# Nanobody replacements against a barstar domain protein

## The starting interface

The starting design was a 119-residue nanobody set against a largely helical surface of a barstar (barnase inhibitor) domain-containing protein from Streptosporangiales. All structures and binding effects described here were computed, not measured.

Target sequence: MTAARPLPQWLTVSTGPAPAVIDGRACRTRAAFFEEAARVLRFPDYFGRNWDAFADSLSDATRAGTLTLVVEHAEDLLSAEPPEQFATLLSILAEAAHTGLTITLYADPDHEAPLRQRATEALT

Starting design: QVKLQESGGGLVQPGESLTLSCAVSVRLFEFKSVGWYRQAPGKQREMVASINFIGNTKYLDSVKGRFTVSRDNTKNTVKLQMNSLKPEDTAIYYCNARGFGGSGDEHYWGQGTQVTVSS

The two are predicted to dock like this:
Amino acid sequence: MTAARPLPQWLTVSTGPAPAVIDGRACRTRAAFFEEAARVLRFPDYFGRNWDAFADSLSDATRAGTLTLVVEHAEDLLSAEPPEQFATLLSILAEAAHTGLTITLYADPDHEAPLRQRATEALT
Amino acid sequence: QVKLQESGGGLVQPGESLTLSCAVSVRLFEFKSVGWYRQAPGKQREMVASINFIGNTKYLDSVKGRFTVSRDNTKNTVKLQMNSLKPEDTAIYYCNARGFGGSGDEHYWGQGTQVTVSS
Repeated sequence: MTAARPLPQWLTVSTGPAPAVIDGRACRTRAAFFEEAARVLRFPDYFGRNWDAFADSLSDATRAGTLTLVVEHAEDLLSAEPPEQFATLLSILAEAAHTGLTITLYADPDHEAPLRQRATEALT
Repeated sequence: QVKLQESGGGLVQPGESLTLSCAVSVRLFEFKSVGWYRQAPGKQREMVASINFIGNTKYLDSVKGRFTVSRDNTKNTVKLQMNSLKPEDTAIYYCNARGFGGSGDEHYWGQGTQVTVSS
């Protein structure tokens, strides 16, 4: 098999796992987030649906290899919960980032500034 | 109920090192930051070192370069490595954790551990 010429810059072939994609509109509450996260990240049936269990399951997933997480409509993620729930999520994601998680939050353009503010408040 | 328990204090000579450890009864991801404060007799309690949940650290200027704060999320512990100790470092050292808010009390404190650096 000859690797005769490079692919065009607009085309990438990757051996890495495809990103896990979560729709933030389906995750306005903590309970709904745990259901979507378990489905998308393929957590085992015994997943406990609490932050401790989420942290442990996410840690297990990142030990198995790199994990790319995308949240679409992230302005809605945990939007029906007190602010500390979003902050707790970010705290857990930051731990997982040390072991191979990357995460991208997408928002509609008119929600970018509020989402950045929300994240900044959780981080500081 | 959040409990913080310090250990590792003691009496040392100038120039020596100590490691303080703080056992935390809940997962460290519950806190925005964790760290160490100290209080010498007759003085106000002052922040010595802190580390937030994304790994950023802050230090009191007089300890920078000598002290290192760290956290171990697996063991639920916070540590303060204290090198090149001076008599001016003599104080009660308190483990501190700062919550994300919404609990009614943003700061949690240990009972303190005495560090004495003889002159």

Numbering ran sequentially along each chain and followed no antibody scheme. In the binder's CDR1 loop, F29 lay against target W51, D52, A55, T88, S91, I92 and E95, and its backbone hydrogen-bonded to S91. Binder R27 formed a salt bridge with target D56, while binder E30 sat near the similarly charged target D52. Binder K32 rested on target T124 and hydrogen-bonded to its backbone.

F53 in CDR2 covered target L90, S91, A94, A122 and L123. Framework N73 met target E95, and F100 in CDR3 met target A87 and S91.

## CDR3 and the margins of the interface

The first mutant carried F to W at position 100, and its predicted affinity fell sharply. Phenylalanine had rested on target A87 and S91, whereas the tryptophan binder could not be placed reliably. The larger ring may have been too bulky for that helix surface.

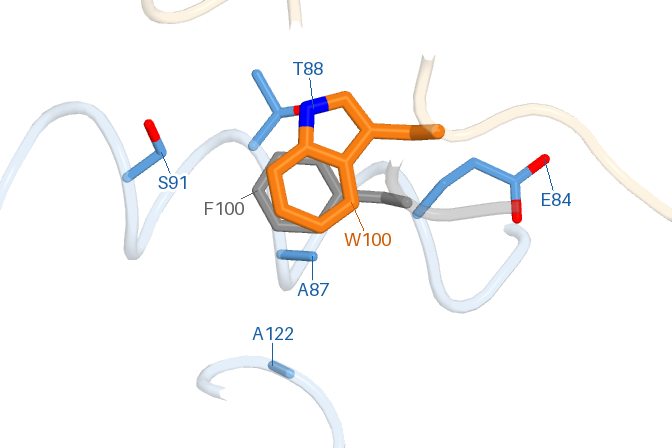
F to W at position 100, with the old side chain gray, the new one orange, and target E84, A87, T88, S91 and A122 blue. Each close-up shows one of several predicted models, with close polar atoms joined by dashes; the text goes by what most predictions agree on, which may be fewer bonds.

N to Y at position 52, in CDR2, was predicted to be highly unfavorable for binding. The asparagine had only grazed target L123. No dependable bound arrangement emerged with tyrosine, so a lack of room for the ring remained conjecture.

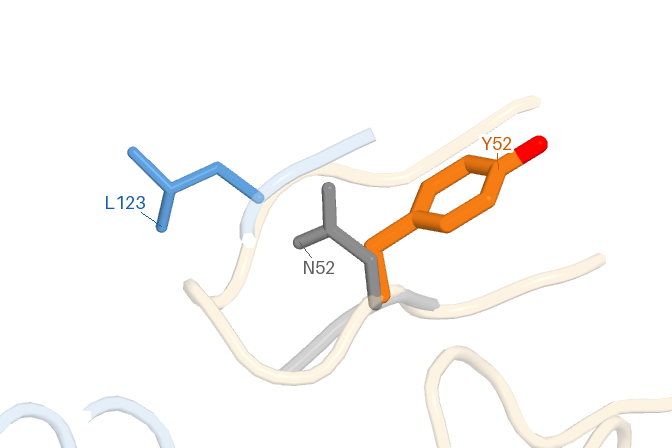
N to Y at position 52, overlaid on the earlier pose beside target L123.

Introduced into the working design, G to L at position 101 produced a large loss in modelled binding. This CDR3 glycine had brushed target E84, and the mutant's placement was uncertain. Glycine allows backbone angles that other residues resist, which the loop may have needed.

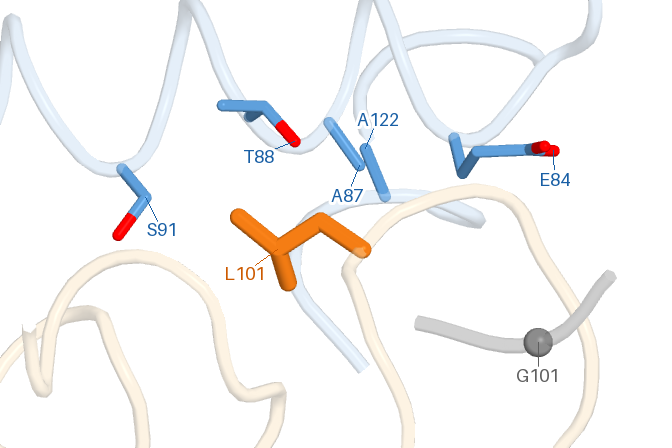
G to L at position 101, overlaid on the earlier pose with target E84, A87, T88, S91 and A122.

In CDR1, F to L at position 31 weakened predicted binding. The phenylalanine had made only glancing contact with target S91, and the leucine form gave no trustworthy complex. So marginal a contact did not explain the loss.

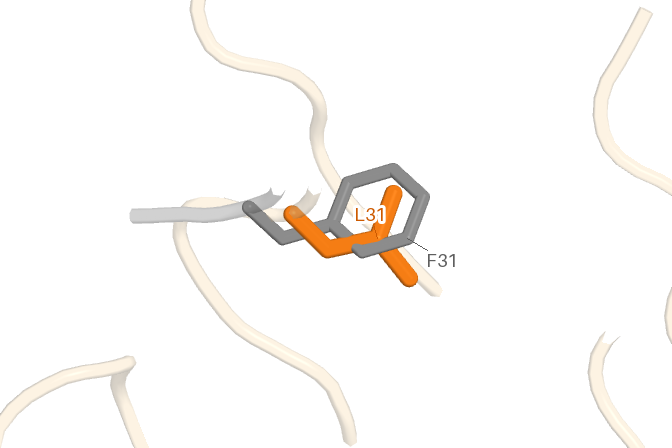
F to L at position 31, with no target residue near enough to draw.

The binder with G to I at position 101 was expected to grip the target far less tightly. Glycine's light touch on target E84 gave way to an unresolved binding geometry. As with leucine, crowding or restriction of the backbone was a plausible cause.

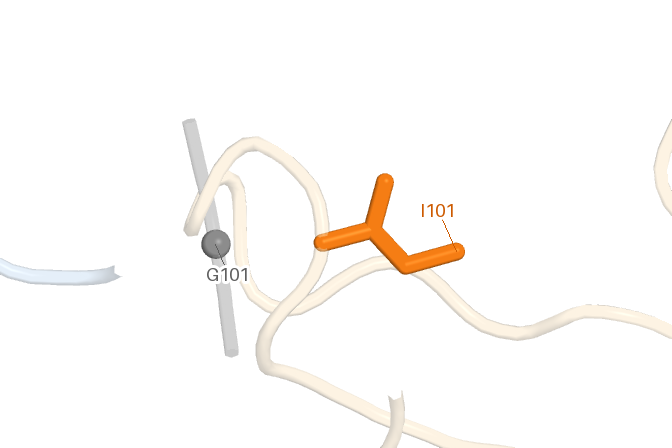
G to I at position 101, overlaid on the earlier pose with no target residue in drawing range.

## CDR2 and the facing target surface

The mutant with F to W at position 53 was classed as strongly affinity-reducing in the predictions. Phenylalanine had covered the mostly nonpolar patch of target L90, S91, A94, A122 and L123. Tryptophan yielded no reliable placement, suggesting that the patch suited the smaller ring.

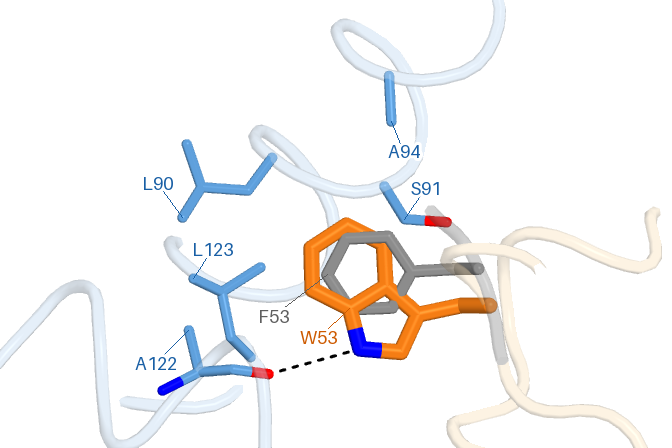
F to W at position 53, with target L90, S91, A94, A122 and L123.

With G to D at position 55, predicted affinity rose substantially. Glycine had made no consistent target contact, but the aspartate hydrogen-bonded to target H98. A carboxylate is a good acceptor for a histidine NH, and this polar link beside the patch held by binder F53 probably accounted for the gain. The mutant became the working design.

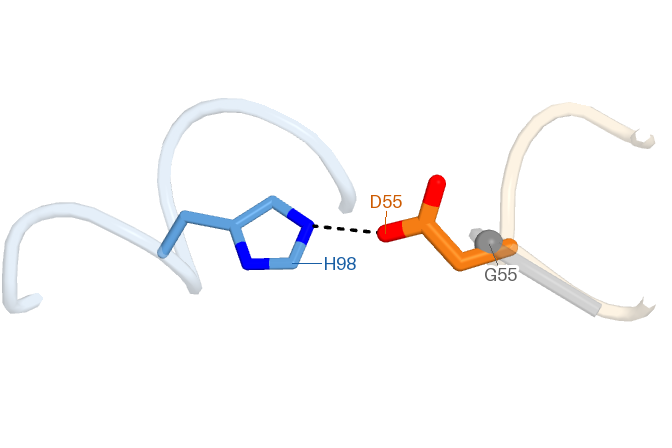
G to D at position 55, with target H98.

## Along the CDR3 loop

E to Y at position 106 was computed to be very unfavorable for binding, relative to the working design that now carried D55. The glutamate had no lasting partner on the target, and the tyrosine mutant could not be positioned with confidence. The contacts offered no explanation.

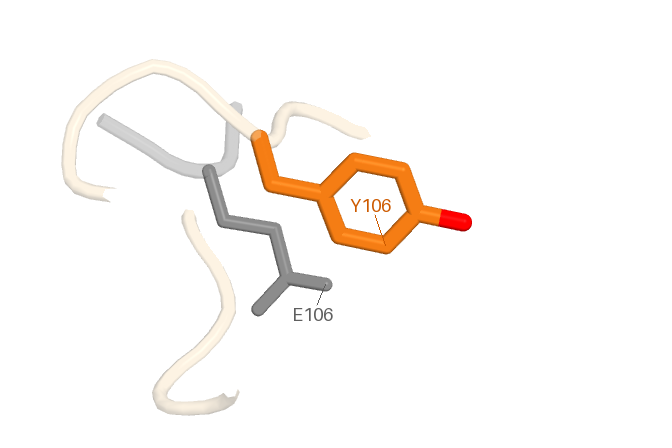
E to Y at position 106, with no target residue close enough to show.

Placed in the working design, G to S at position 102 produced essentially no net change in predicted binding. Glycine had skimmed target E84, whereas serine hydrogen-bonded to it through its own backbone. Binder K32 also gained a hydrogen bond to the backbone of target E121. The cost of displacing water or ordering the loop may have offset these bonds, and the replacement was not kept.

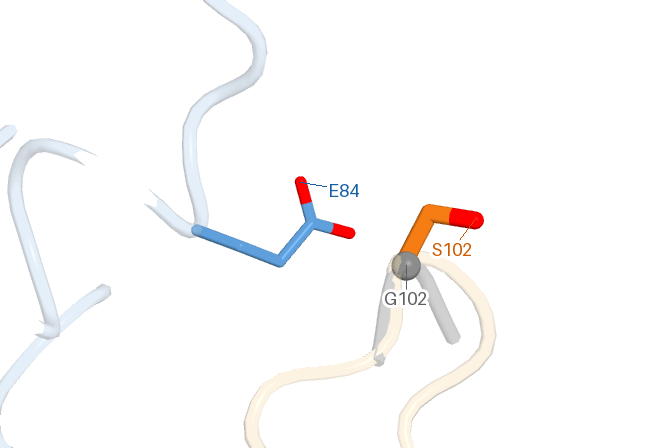
G to S at position 102, with target E84.

One residue earlier, G to R at position 101 greatly weakened modelled binding. The glycine had no persistent target contact in this working design, and the arginine form lacked a credible placement. Charged and nonpolar side chains had now fared alike, pointing to a need for glycine's small size or flexibility.

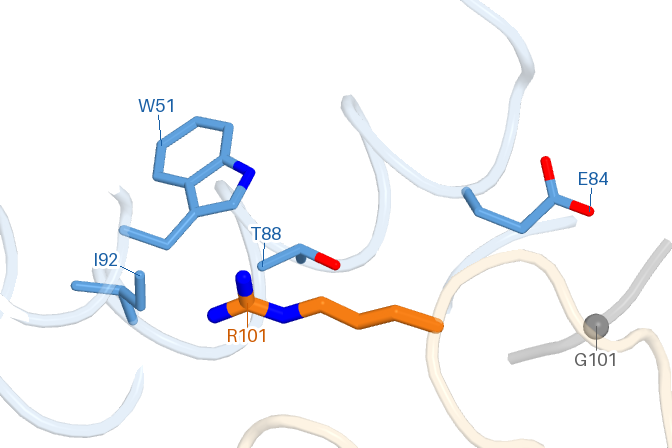
G to R at position 101, overlaid on the earlier pose with target W51, E84, T88 and I92.

## Around the target's C-terminus

With F to W at position 53, this time alongside binder D55, the nanobody was predicted to grip less tightly. Tryptophan covered the same target residues as phenylalanine and added a hydrogen bond to the backbone of target A122. The contacts alone did not explain the decline, although losses in both backgrounds suggested that the larger ring fitted less well.

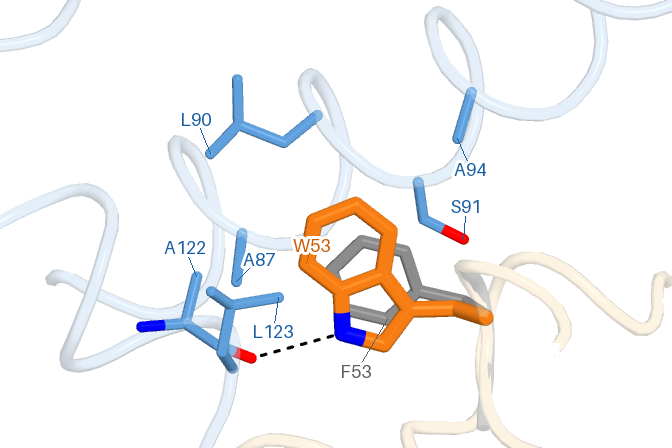
F to W at position 53, with target A87, L90, S91, A94, A122 and L123.

The mutant with K to M at position 32 was computed to be severely affinity-reducing. Lysine had lain against target T124 and hydrogen-bonded to its backbone, while methionine left the complex poorly defined. Methionine has a similar reach but no charged donor group, so the lysine's amino group probably mattered.

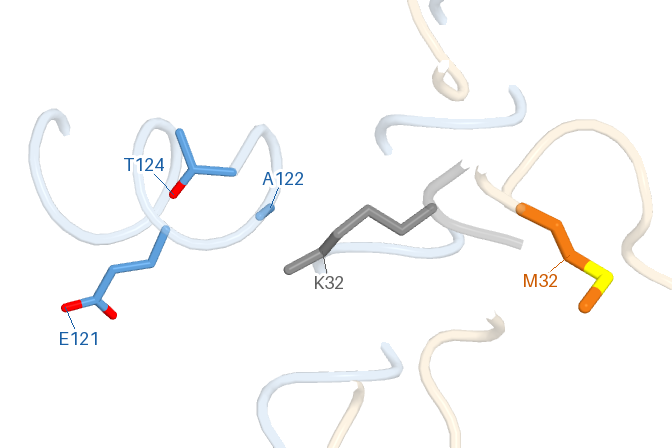
K to M at position 32, overlaid on the earlier pose with target E121, A122 and T124.

## CDR1 and the helix bearing target W51

Predicted affinity went up with E to Y at position 30. Glutamate had held a negative charge close to target D52. Tyrosine instead hydrogen-bonded to D52 and settled against target W51, D52 and T88. Relief of repulsion, ring packing and the new bond could all have contributed. The replacement joined D55 in the working design, where binder K32 now also hydrogen-bonded to the backbone of target E121.

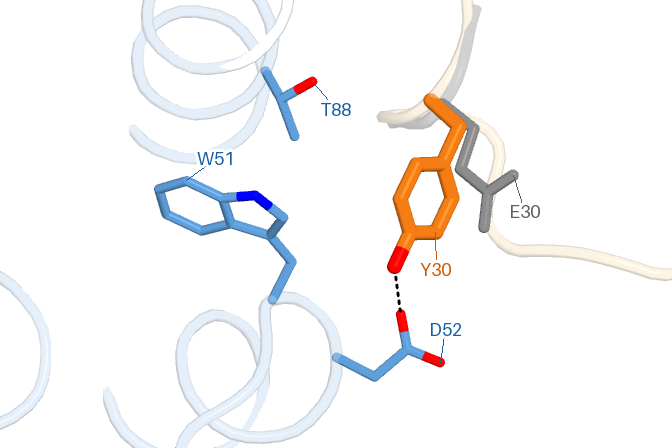
E to Y at position 30, with target W51, D52 and T88.

Y to F at position 30 was unfavorable for modelled binding. Phenylalanine still lay against target W51 and T88 but lost both the packing and the hydrogen bond with target D52. Because only the hydroxyl had been removed, the comparison suggested that it contributed beyond the ring itself.

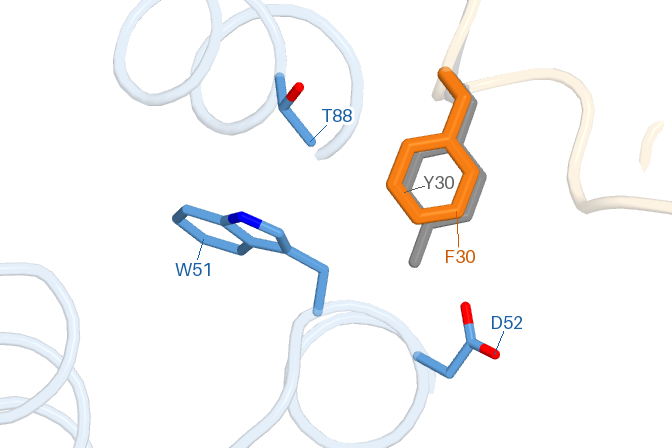
Y to F at position 30, with target W51, D52 and T88.

Introduced into the working design, Y to D at position 30 caused a steep loss in predicted binding. No reliable complex remained to compare with tyrosine's contacts at target W51, D52 and T88. Losing the ring and hydroxyl while returning a negative charge near D52 was the likely cause, and binder Y30 stayed.

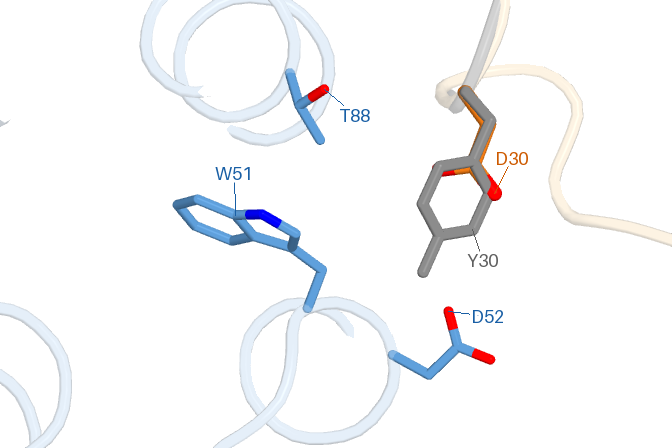
Y to D at position 30, overlaid on the earlier pose with target W51, D52 and T88.

Retested with binder Y30 and D55 present, F to L at position 31 weakened computed binding. The faint contact with target S91 disappeared, and binder K32 lost its hydrogen bond to the backbone of target E121. Together with the earlier leucine result, this suggested that F31 helped shape CDR1 and position its neighbors.

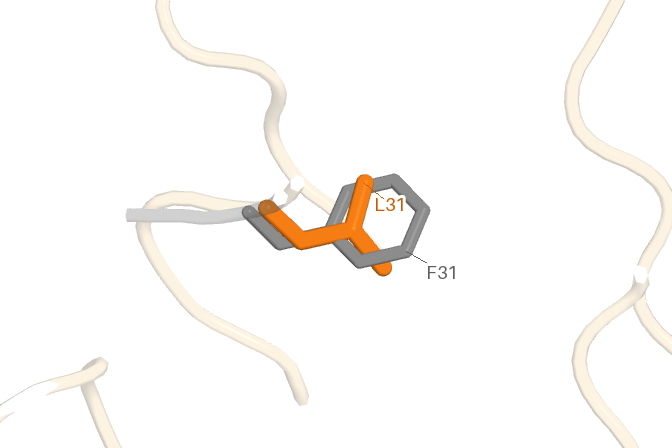
F to L at position 31, with no target residue near enough to appear.

The form with R to Y at position 27 was expected to hold the target much less tightly. Arginine had formed a salt bridge with target D56, and the tyrosine mutant had no well-supported placement. A neutral ring presumably could not replace that charge pairing.

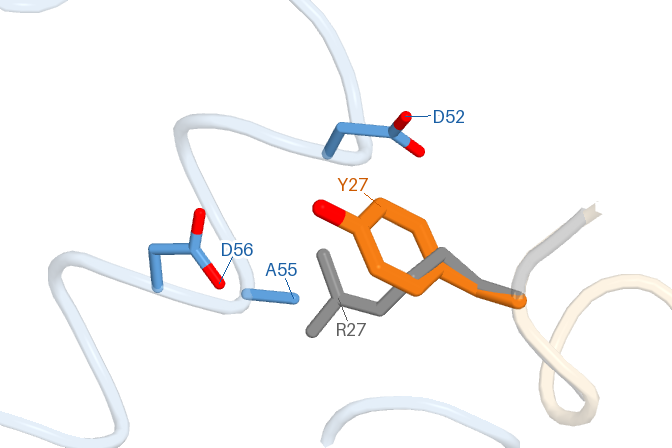
R to Y at position 27, overlaid on the earlier pose with target D52, A55 and D56.

## The whole interface

The best design overall combined G to D at position 55 with E to Y at position 30. Its predicted binding was far better than that of the start, and its interface was modelled with confidence. Beyond the contacts made by these replacements, binder I54 lay against target L123, and binder F100 covered target E84, A87, T88 and S91.

Final design: QVKLQESGGGLVQPGESLTLSCAVSVRLFYFKSVGWYRQAPGKQREMVASINFIDNTKYLDSVKGRFTVSRDNTKNTVKLQMNSLKPEDTAIYYCNARGFGGSGDEHYWGQGTQVTVSS

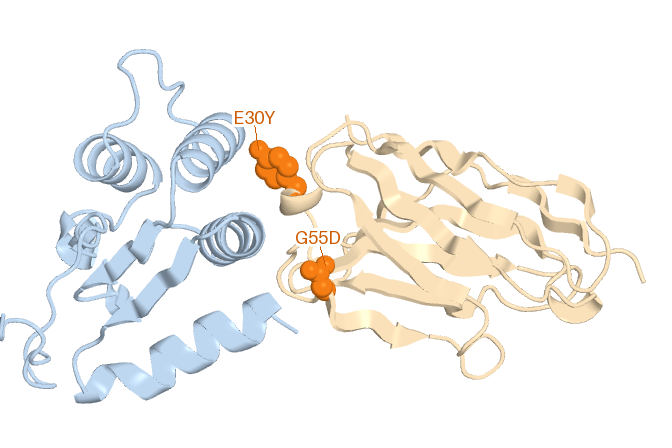
The whole final complex, with the target pale blue, the binder pale orange and the side chains changed from the start as orange spheres.

The predictions favored a binder with aromatic packing flanked by matched polar groups. Phenylalanine was preferred to tryptophan at binder positions 53 and 100. Binder F29 packed broadly, although no replacement tested it. Position 30 did best with tyrosine, which offered a ring to target W51 and T88 and a hydroxyl to target D52. The favored polar residues were arginine at 27 for target D56, lysine at 32 for the target's C-terminal backbone, and aspartate at 55 for target H98.

The predictions argued against an acidic side chain at binder position 30, the neutral replacements tried at 27 and 32, and bulky side chains in place of G101. They also favored keeping binder F31, N52 and E106 over the alternatives tried, so a residue with little or no target contact was not necessarily free to change.